Side-chain swaps in a minibinder against an acylphosphatase-like protein

The surface this binder covers has two parts: a helical stretch rich in nonpolar side chains, and a neighbouring patch of strands and loops where aromatic and amide side chains mix. It belongs to an acylphosphatase-like domain-containing protein from Methanotrichaceae, and the binder is a helical protein of 84 residues. All structures and binding outcomes here are computed, with no affinity measurements behind them.

Target sequence: MKRKIEIIGPKVHGVGYRYFLMNQAMFMGVNGFAAQNQLGKNGQQEVWVIIEGSKGPLDAFSTFAQTKRPDDAEVSDVIIKDFEGFVPRMVDFALILTAGQIVKAIPIIQEIKGHTAETAESLREDRLVRMERDIQAIKARLGMP

Starting binder: MKELEKFFSKLNSEQLYRIMRAIVAVLEPGENFSKEELEELIEIYERAKERFRRIAGRDQEEKFRLVEREFEDLLEEYEELSSQ

The predicted pose of the binder on its target:
């Protein structure tokens, strides 16, 4: 069984939604999972999720997605549809998220090395420390060294 | 890019293939990626492909050709949409 869930609102990007959803899907025993930010219309943002698994876990996750939010999220609508495409395995999508954090960190590191004195470095170091912590948490869940 | 290469160097060829397949799966139903998000997905795919091509056996060539064709077709579609 496969579903697509569209989460639409004024503020659904930059609030940790993809990690929030993936963690709960993993806990509920959802076998396939991917989530991605999309550009919305009329000042709205969108996060879509595709899931694959048994009806029970998918129903539980769908109810969670309709009723729970990251703290700072502003949601207008949650739309659930049938899905016919390929759904990645949860563990494979988690590797994409980890790789994405590494890609995002590279420009920050290069900027620090290129020009910047200690003041700008300290502000960016807090961000890099949080990114590294997130990467290590994902690696631990996947059993990576 | 050494950190991304280091990350992929810890993966076997089957895991790298699954990353490429998963990128295609994310791109296919998506319509309105920001430029930054699209470029990130492409970068991840290309780095995984580079490592995959170094370590994959001959028995994996057909599935690689299939995923690569799908990826290229999707990129062409995104380029056409952005040109409109």
């Amino acid at each position: 069984m496969k579903r697509k869930i569209e989460i639409i609102g004024p503020k659904v990007h930059g609030v940790g939604y993809r990690y929030f959803l993936m963690n709960q899907a993993m806990f509920m025993g959802v076998n396939g999972f991917a989530a991605q930010n999309q550009l919305g219309k009329n000042g709205q943002q969108e996060v879509w999720v595709i899931i694959e698994g048994s009806k029970g876990p998918l129903d539980a996750f769908s109810t969670f997605a309709q009723t729970k939010r990251p703290d700072d999220a502003e949601v207008s609508d949650v739309i659930i549809k049938d899905f016919e495409g390929f759904v990645p395995r949860m563990v494979d999508f988690a590797l994409i998220l980890t790789a994405g954090q590494i890609v995002k960190a590279i420009p920050i590191i290069q900027e620090i090395k290129g020009h910047t004195a200690e003041t700008a470095e300290s502000l960016r170091e807090d961000r890099l420390v949080r990114m590294e912590r997130d990467i290590q948490a994902i690696k631990a869940r996947l059993g990576m060294p | 890019m050494k950190e991304l290469e280091k990350f992929f160097s810890k993966l076997n060829s089957e895991q790298l293939y699954r990353i490429m397949r998963a990128i295609v799966a994310v791109l296919e139903p998506g319509e309105n990626f920001s430029k930054e998000e699209l470029e990130e997905l492409i970068e991840i795919y290309e780095r995984a492909k580079e490592r995959f091509r170094r370590i994959a056996g001959r028995d994996q060539e057909e599935k690689f050709r299939l995923v690569e064709r799908e990826f290229e077709d999707l990129l062409e579609e995104y380029e056409e949409l952005s040109s409109q």

Each trial makes one or two swaps in the parent, meaning the best design so far, and is compared with it. Swapped residues always belong to the binder.

The first trial puts tryptophan in place of Phe7 and valine in place of Ile44, and is predicted to weaken binding severely. In the parent, Phe7 on helix 1 lies against target Leu95, Thr98, Ala99 and Ile102, while Ile44 on helix 3 also meets Ala99. The variant cannot be placed reliably. A larger ring could crowd this patch and a shorter branch could leave a gap, but the effects cannot be separated.

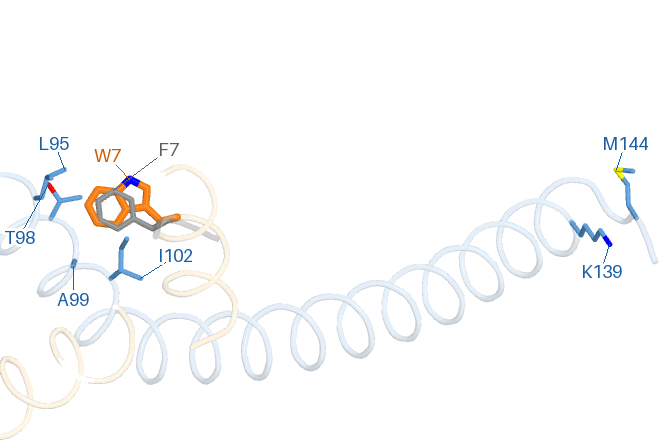
Tryptophan in place of Phe7 near target Leu95, Thr98, Ala99 and Ile102, with the old side chain gray, the new one orange and target residues blue. Only one of the repeated predictions is pictured each time, with dashes for its possible hydrogen bonds; the description keeps to bonds found in a majority of the models.

Histidine in place of Leu11 is predicted to be neutral. This loop leucine has no consistent target contact, and histidine only grazes target Leu95. Binder Phe7 loses its contact with Leu95, and binder Asn32 its backbone hydrogen bond to target Gln38, at no evident net cost. The parent stays.

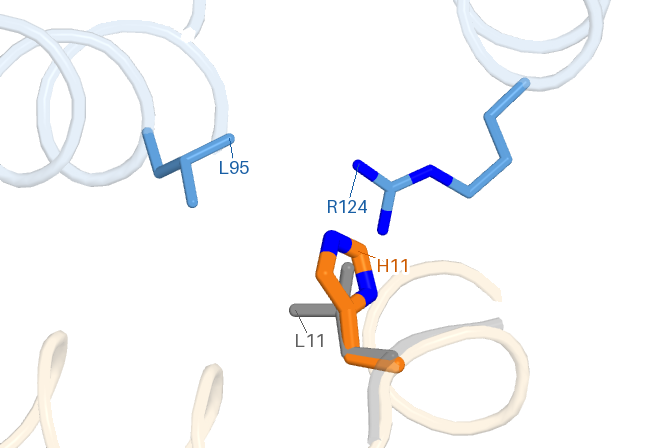
Histidine in place of Leu11 near target Leu95 and Arg124, with the old binder overlaid on the new pose.

With phenylalanine in place of Glu3 and tyrosine in place of Arg18, the design badly underperforms in silico. Glu3 on helix 1 only brushes target Ile102, whereas Arg18 on helix 2 rests against target Arg89 and Asp92. Removing a positive charge near Arg89 might look helpful, but it also removes a partner for Asp92. No dependable complex emerges to show which swap is responsible.

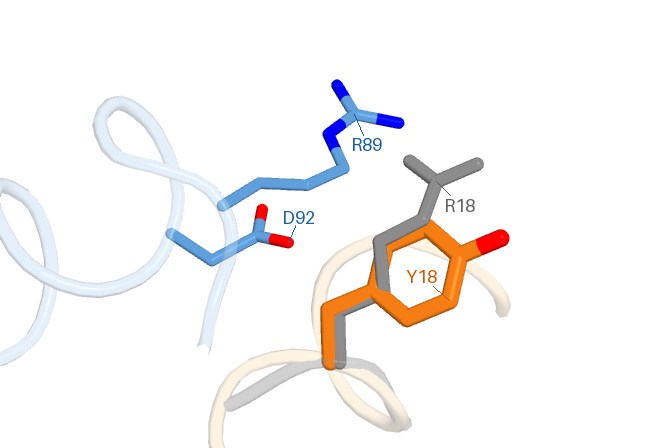
Tyrosine in place of Arg18, overlaid on the parent's pose beside target Arg89 and Asp92.

Aspartate in place of Arg18, together with isoleucine in place of Asn32, is predicted to be strongly deleterious. Aspartate could complement target Arg89, but it is short and would repel Asp92. In the parent's loop, Asn32 lies against target Leu39 and makes backbone hydrogen bonds with it and Gln38, an arrangement that branched isoleucine might distort. These remain guesses, since the variant has no trustworthy pose.

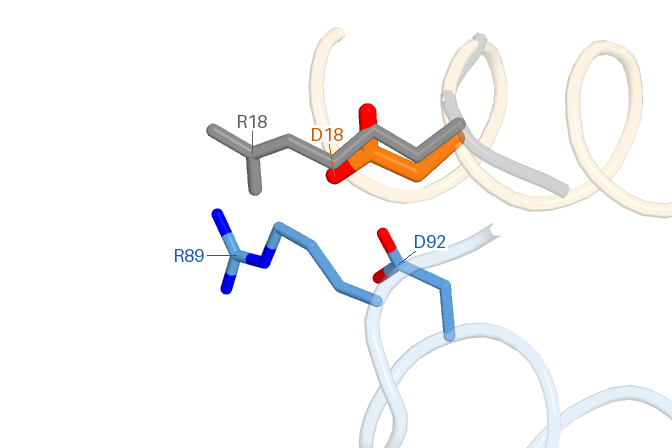
Aspartate in place of Arg18, overlaid on the parent's pose beside target Arg89 and Asp92.

Glutamine in place of Asn32, on its own, is predicted to weaken binding. It keeps the same contacts with target Gln38 and Leu39, but its neighbours rearrange. Binder Glu31 trades its backbone hydrogen bond to Gln38 for packing against Gln38 and Trp48, and binder Ser34 leaves Leu39. Binder Val26 loses target Trp48 while gaining a backbone hydrogen bond to Gln36. The loop seems sensitive to even one extra methylene.

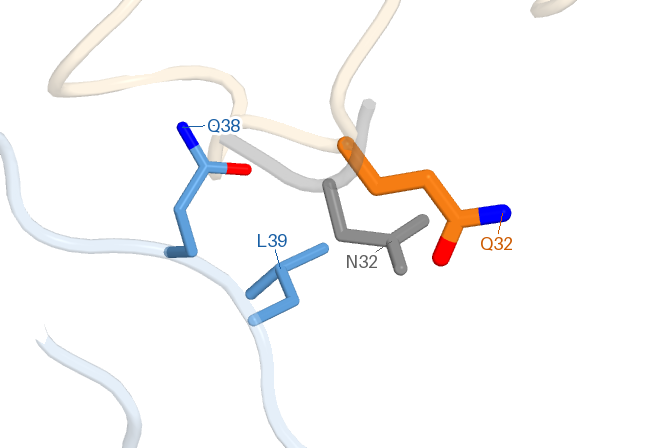
Glutamine in place of Asn32 beside target Gln38 and Leu39.

Next come tyrosine in place of Phe7 and threonine in place of Ile19, a pair that underperforms in silico. Tyrosine keeps the contacts with target Thr98, Ala99 and Ile102, but hydrogen-bonds to the backbone of Leu95 instead of packing against it. Threonine on helix 2 only skims target Leu95 and Ile96, where isoleucine sat against Leu95. Binder Ala22 gains target Ile96, and binder Glu37 loses a hydrogen bond to target Gln36. Poorer nonpolar cover for Leu95 is a plausible cause.

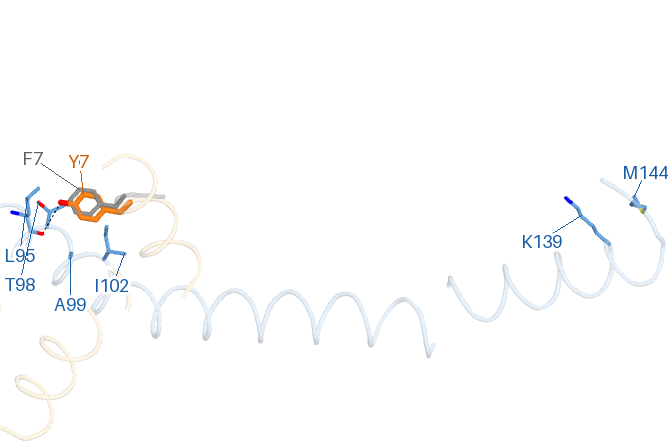
Tyrosine in place of Phe7 near target Leu95, Thr98, Ala99 and Ile102.

A large predicted loss of binding follows from aspartate in place of Phe7 and tyrosine in place of Asn32. The model finds no convincing arrangement for the complex. Either swap could be responsible: one brings a charge to a largely nonpolar patch, and the other brings a bulky ring to the hydrogen-bonded loop.

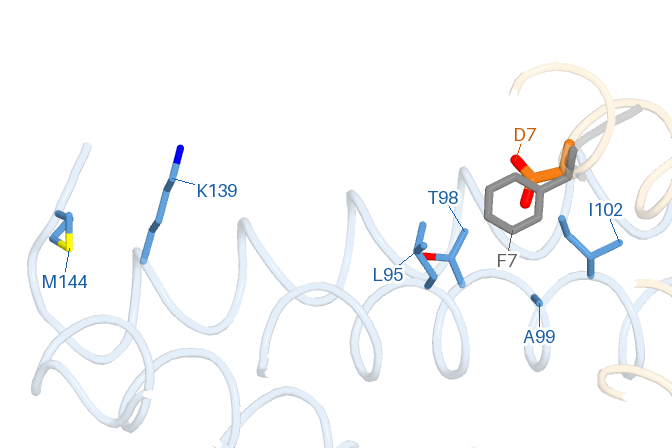
Aspartate in place of Phe7 near target Leu95, Thr98, Ala99 and Ile102.

Tyrosine in place of Phe7 returns, now with valine in place of Ala25, and the combination is predicted to be highly deleterious. The parent's Ala25, on helix 2, fits against target Phe86 and Pro88. The earlier Tyr7 variant still had a defined pose and this one does not, which hints that valine is too big here, though it is not tested alone.

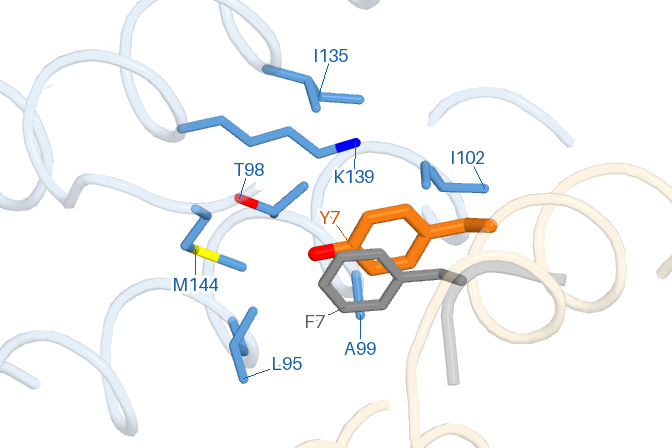
Tyrosine in place of Phe7 near target Leu95, Thr98, Ala99 and Ile102.

Isoleucine in place of Val26 is predicted to strengthen binding. This helix 2 position keeps target Gln36, Trp48 and Phe93 and now also reaches Ala34. Binder Phe33 gains contact with Trp48, although binder Asn32 loses its backbone hydrogen bond to target Gln38. The extra carbon probably fills spare room in a mostly nonpolar pocket. This design becomes the parent.

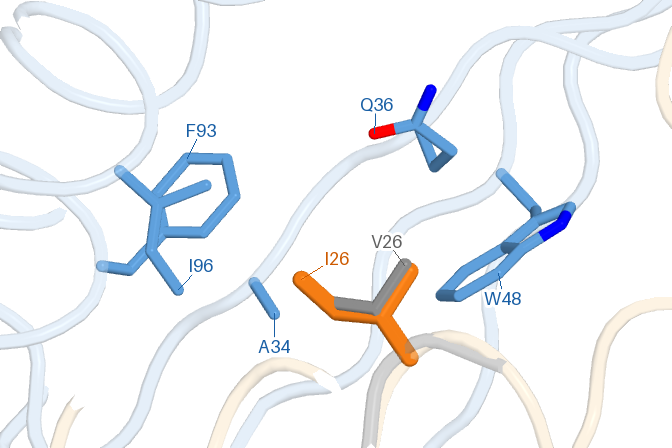
Isoleucine in place of Val26 among target Ala34, Gln36, Trp48, Phe93 and Ile96.

Proline in place of Gly57 leaves predicted binding essentially unchanged. Neither residue makes lasting contact with the target from this loop, and the swap is not kept.

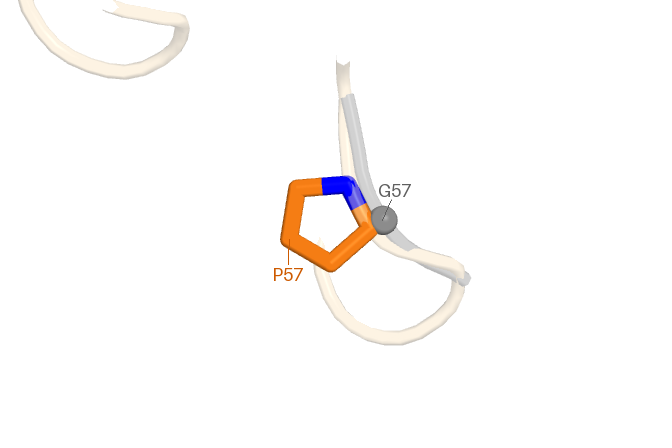
Proline in place of Gly57, with no target residue close enough to draw.

The trial with tyrosine in place of Leu4 and leucine in place of Phe8 underperforms in silico by a wide margin. Both sit on helix 1. Tyrosine retains target Ala99 and Ile102 and adds Val103, while position 8 loses its faint contact with Ala99. A salt bridge that the parent makes between binder Arg18 and target Asp92 also disappears. The contacts do not fully explain so large a drop, though altered packing within the binder could contribute.

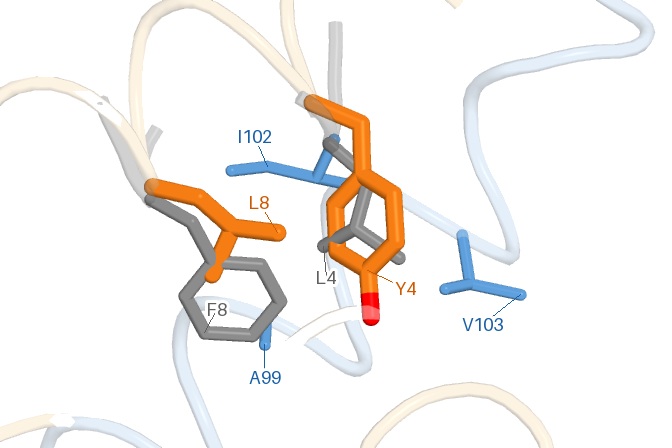
Tyrosine in place of Leu4 and leucine in place of Phe8, near target Ala99, Ile102 and Val103.

Methionine in place of Glu43, paired with serine in place of Arg47, is predicted to be beneficial. On helix 3, methionine settles against target Val103, which glutamate hardly reached, while position 47 has no stable target contact before or after. A flexible nonpolar side chain meeting valine is the likelier explanation, but serine may contribute. Both swaps carry forward.

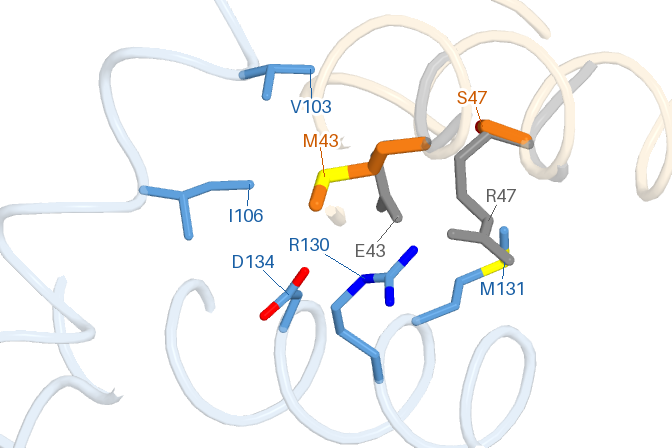
Methionine in place of Glu43 and serine in place of Arg47, with target Val103 and Ile106 among the residues drawn and the old binder overlaid on the new pose.

Putting glutamate in place of Met43 and aspartate in place of Leu75 is predicted to weaken binding. Glutamate still contacts target Val103, and position 75 on helix 4 stays out of the interface. The pose shifts, however: binder Pro29 loses target Trp48, Phe83 and a backbone hydrogen bond to Lys4, while binder Glu31 picks up Trp48. Aspartate might disturb the binder's own fold, so this does not isolate the value of methionine.

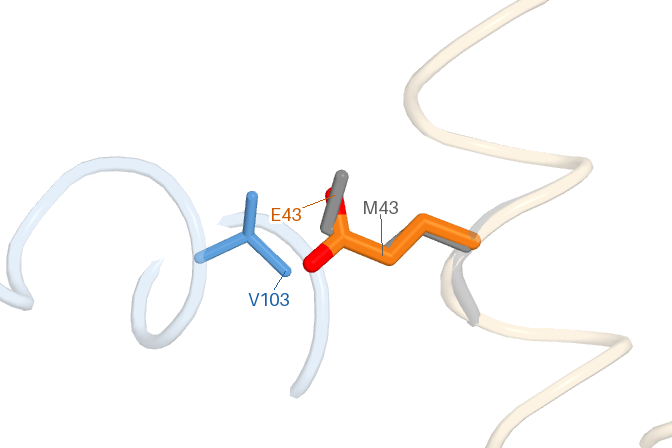
Glutamate in place of Met43 beside target Val103, with the old binder overlaid on the new pose.

With alanine in place of Pro29 and methionine in place of Phe33, the design outperforms its parent in silico. At the end of helix 2, alanine keeps target Trp48, Phe83 and the backbone hydrogen bond to Lys4, and adds Ile50. In the loop, methionine keeps target Gln36 but gives up Gln38 and Trp48. Binder Ile19 gains target Ile96, and binder Glu37 gains a hydrogen bond to target Asn37. The pair may let helix 2 seat more snugly, and both swaps enter the parent.

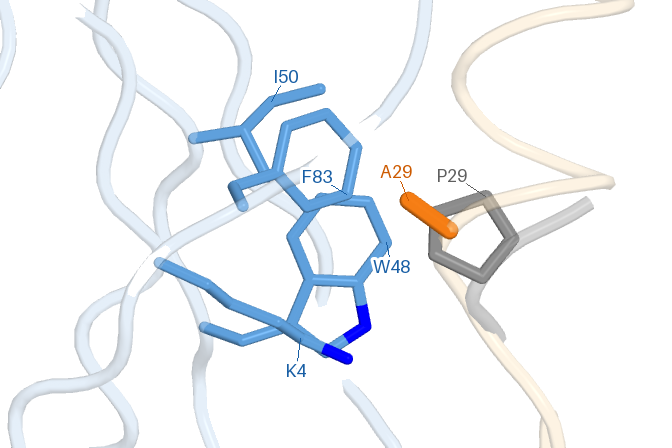
Alanine in place of Pro29 among target Lys4, Trp48, Ile50 and Phe83.

Aspartate in place of Glu14 is predicted to be neutral. It shortens an acidic side chain on helix 2 that makes no regular target contact in either form, and the parent stands.

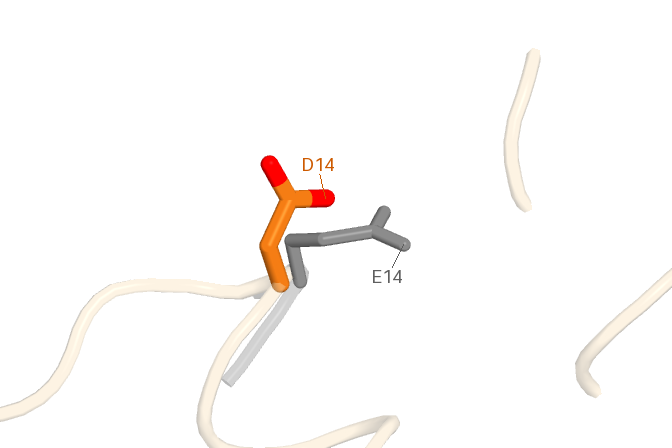
Aspartate in place of Glu14, with no target residue near enough to draw.

Lysine in place of Glu72 performs about as well as the parent in silico. The charge reversal is on helix 4, outside the interface. Binder Ile19 loses target Ile96 without an apparent penalty, and the swap is dropped.

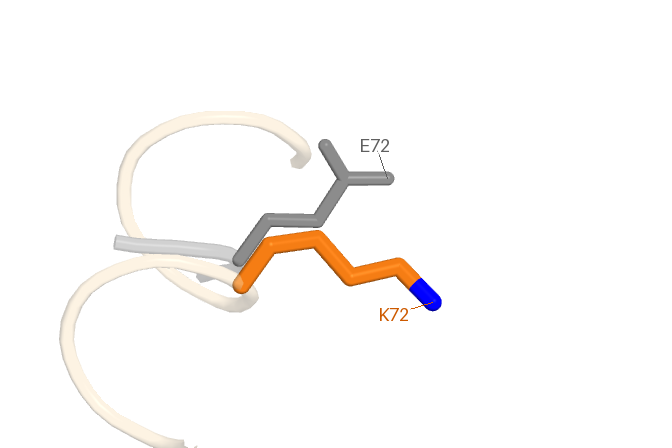
Lysine in place of Glu72, with no target residue within drawing range.

The best design overall carries Ile26, Ala29, Met33, Met43 and Ser47. It far outperforms the starting binder in silico, and its interface is modelled with confidence.

Final binder: MKELEKFFSKLNSEQLYRIMRAIVAILEAGENMSKEELEELIMIYESAKERFRRIAGRDQEEKFRLVEREFEDLLEEYEELSSQ

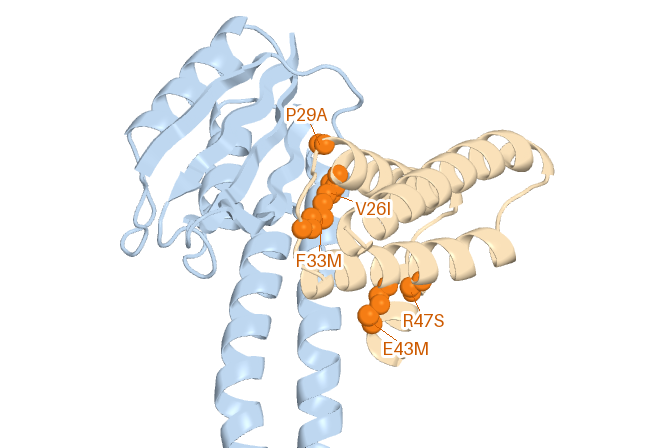
The final complex, with the target pale blue, the binder pale orange and the side chains that differ from the start as orange spheres.

The predictions favor nonpolar cover for the target's helical stretch from Leu95 to Val103, supplied by binder Leu4, Phe7, Ile19, Ile23, Met43 and Ile44. Along helix 2 they favor careful sizing: alanines at 22, 25 and 29 against the target's proline and aromatic rings, and isoleucine at 26 in the pocket by target Trp48 and Phe93. Ile26 is the only gain traced to a single swap. The polar contacts worth retaining are the binder loop's hydrogen bonds to target Gln38 and Leu39, with asparagine at 32, and the salt bridges from binder Arg18 to target Asp92 and binder Glu40 to target Lys104.

The predictions argue against lengthening Asn32 and, on the weaker evidence of paired swaps, against larger or more polar residues at 4 and 7, a polar residue at 19, extra bulk at 25, or replacing Arg18. The single swaps at 11, 14, 57 and 72, on the fringe of the interface or beyond it, offer no predicted benefit.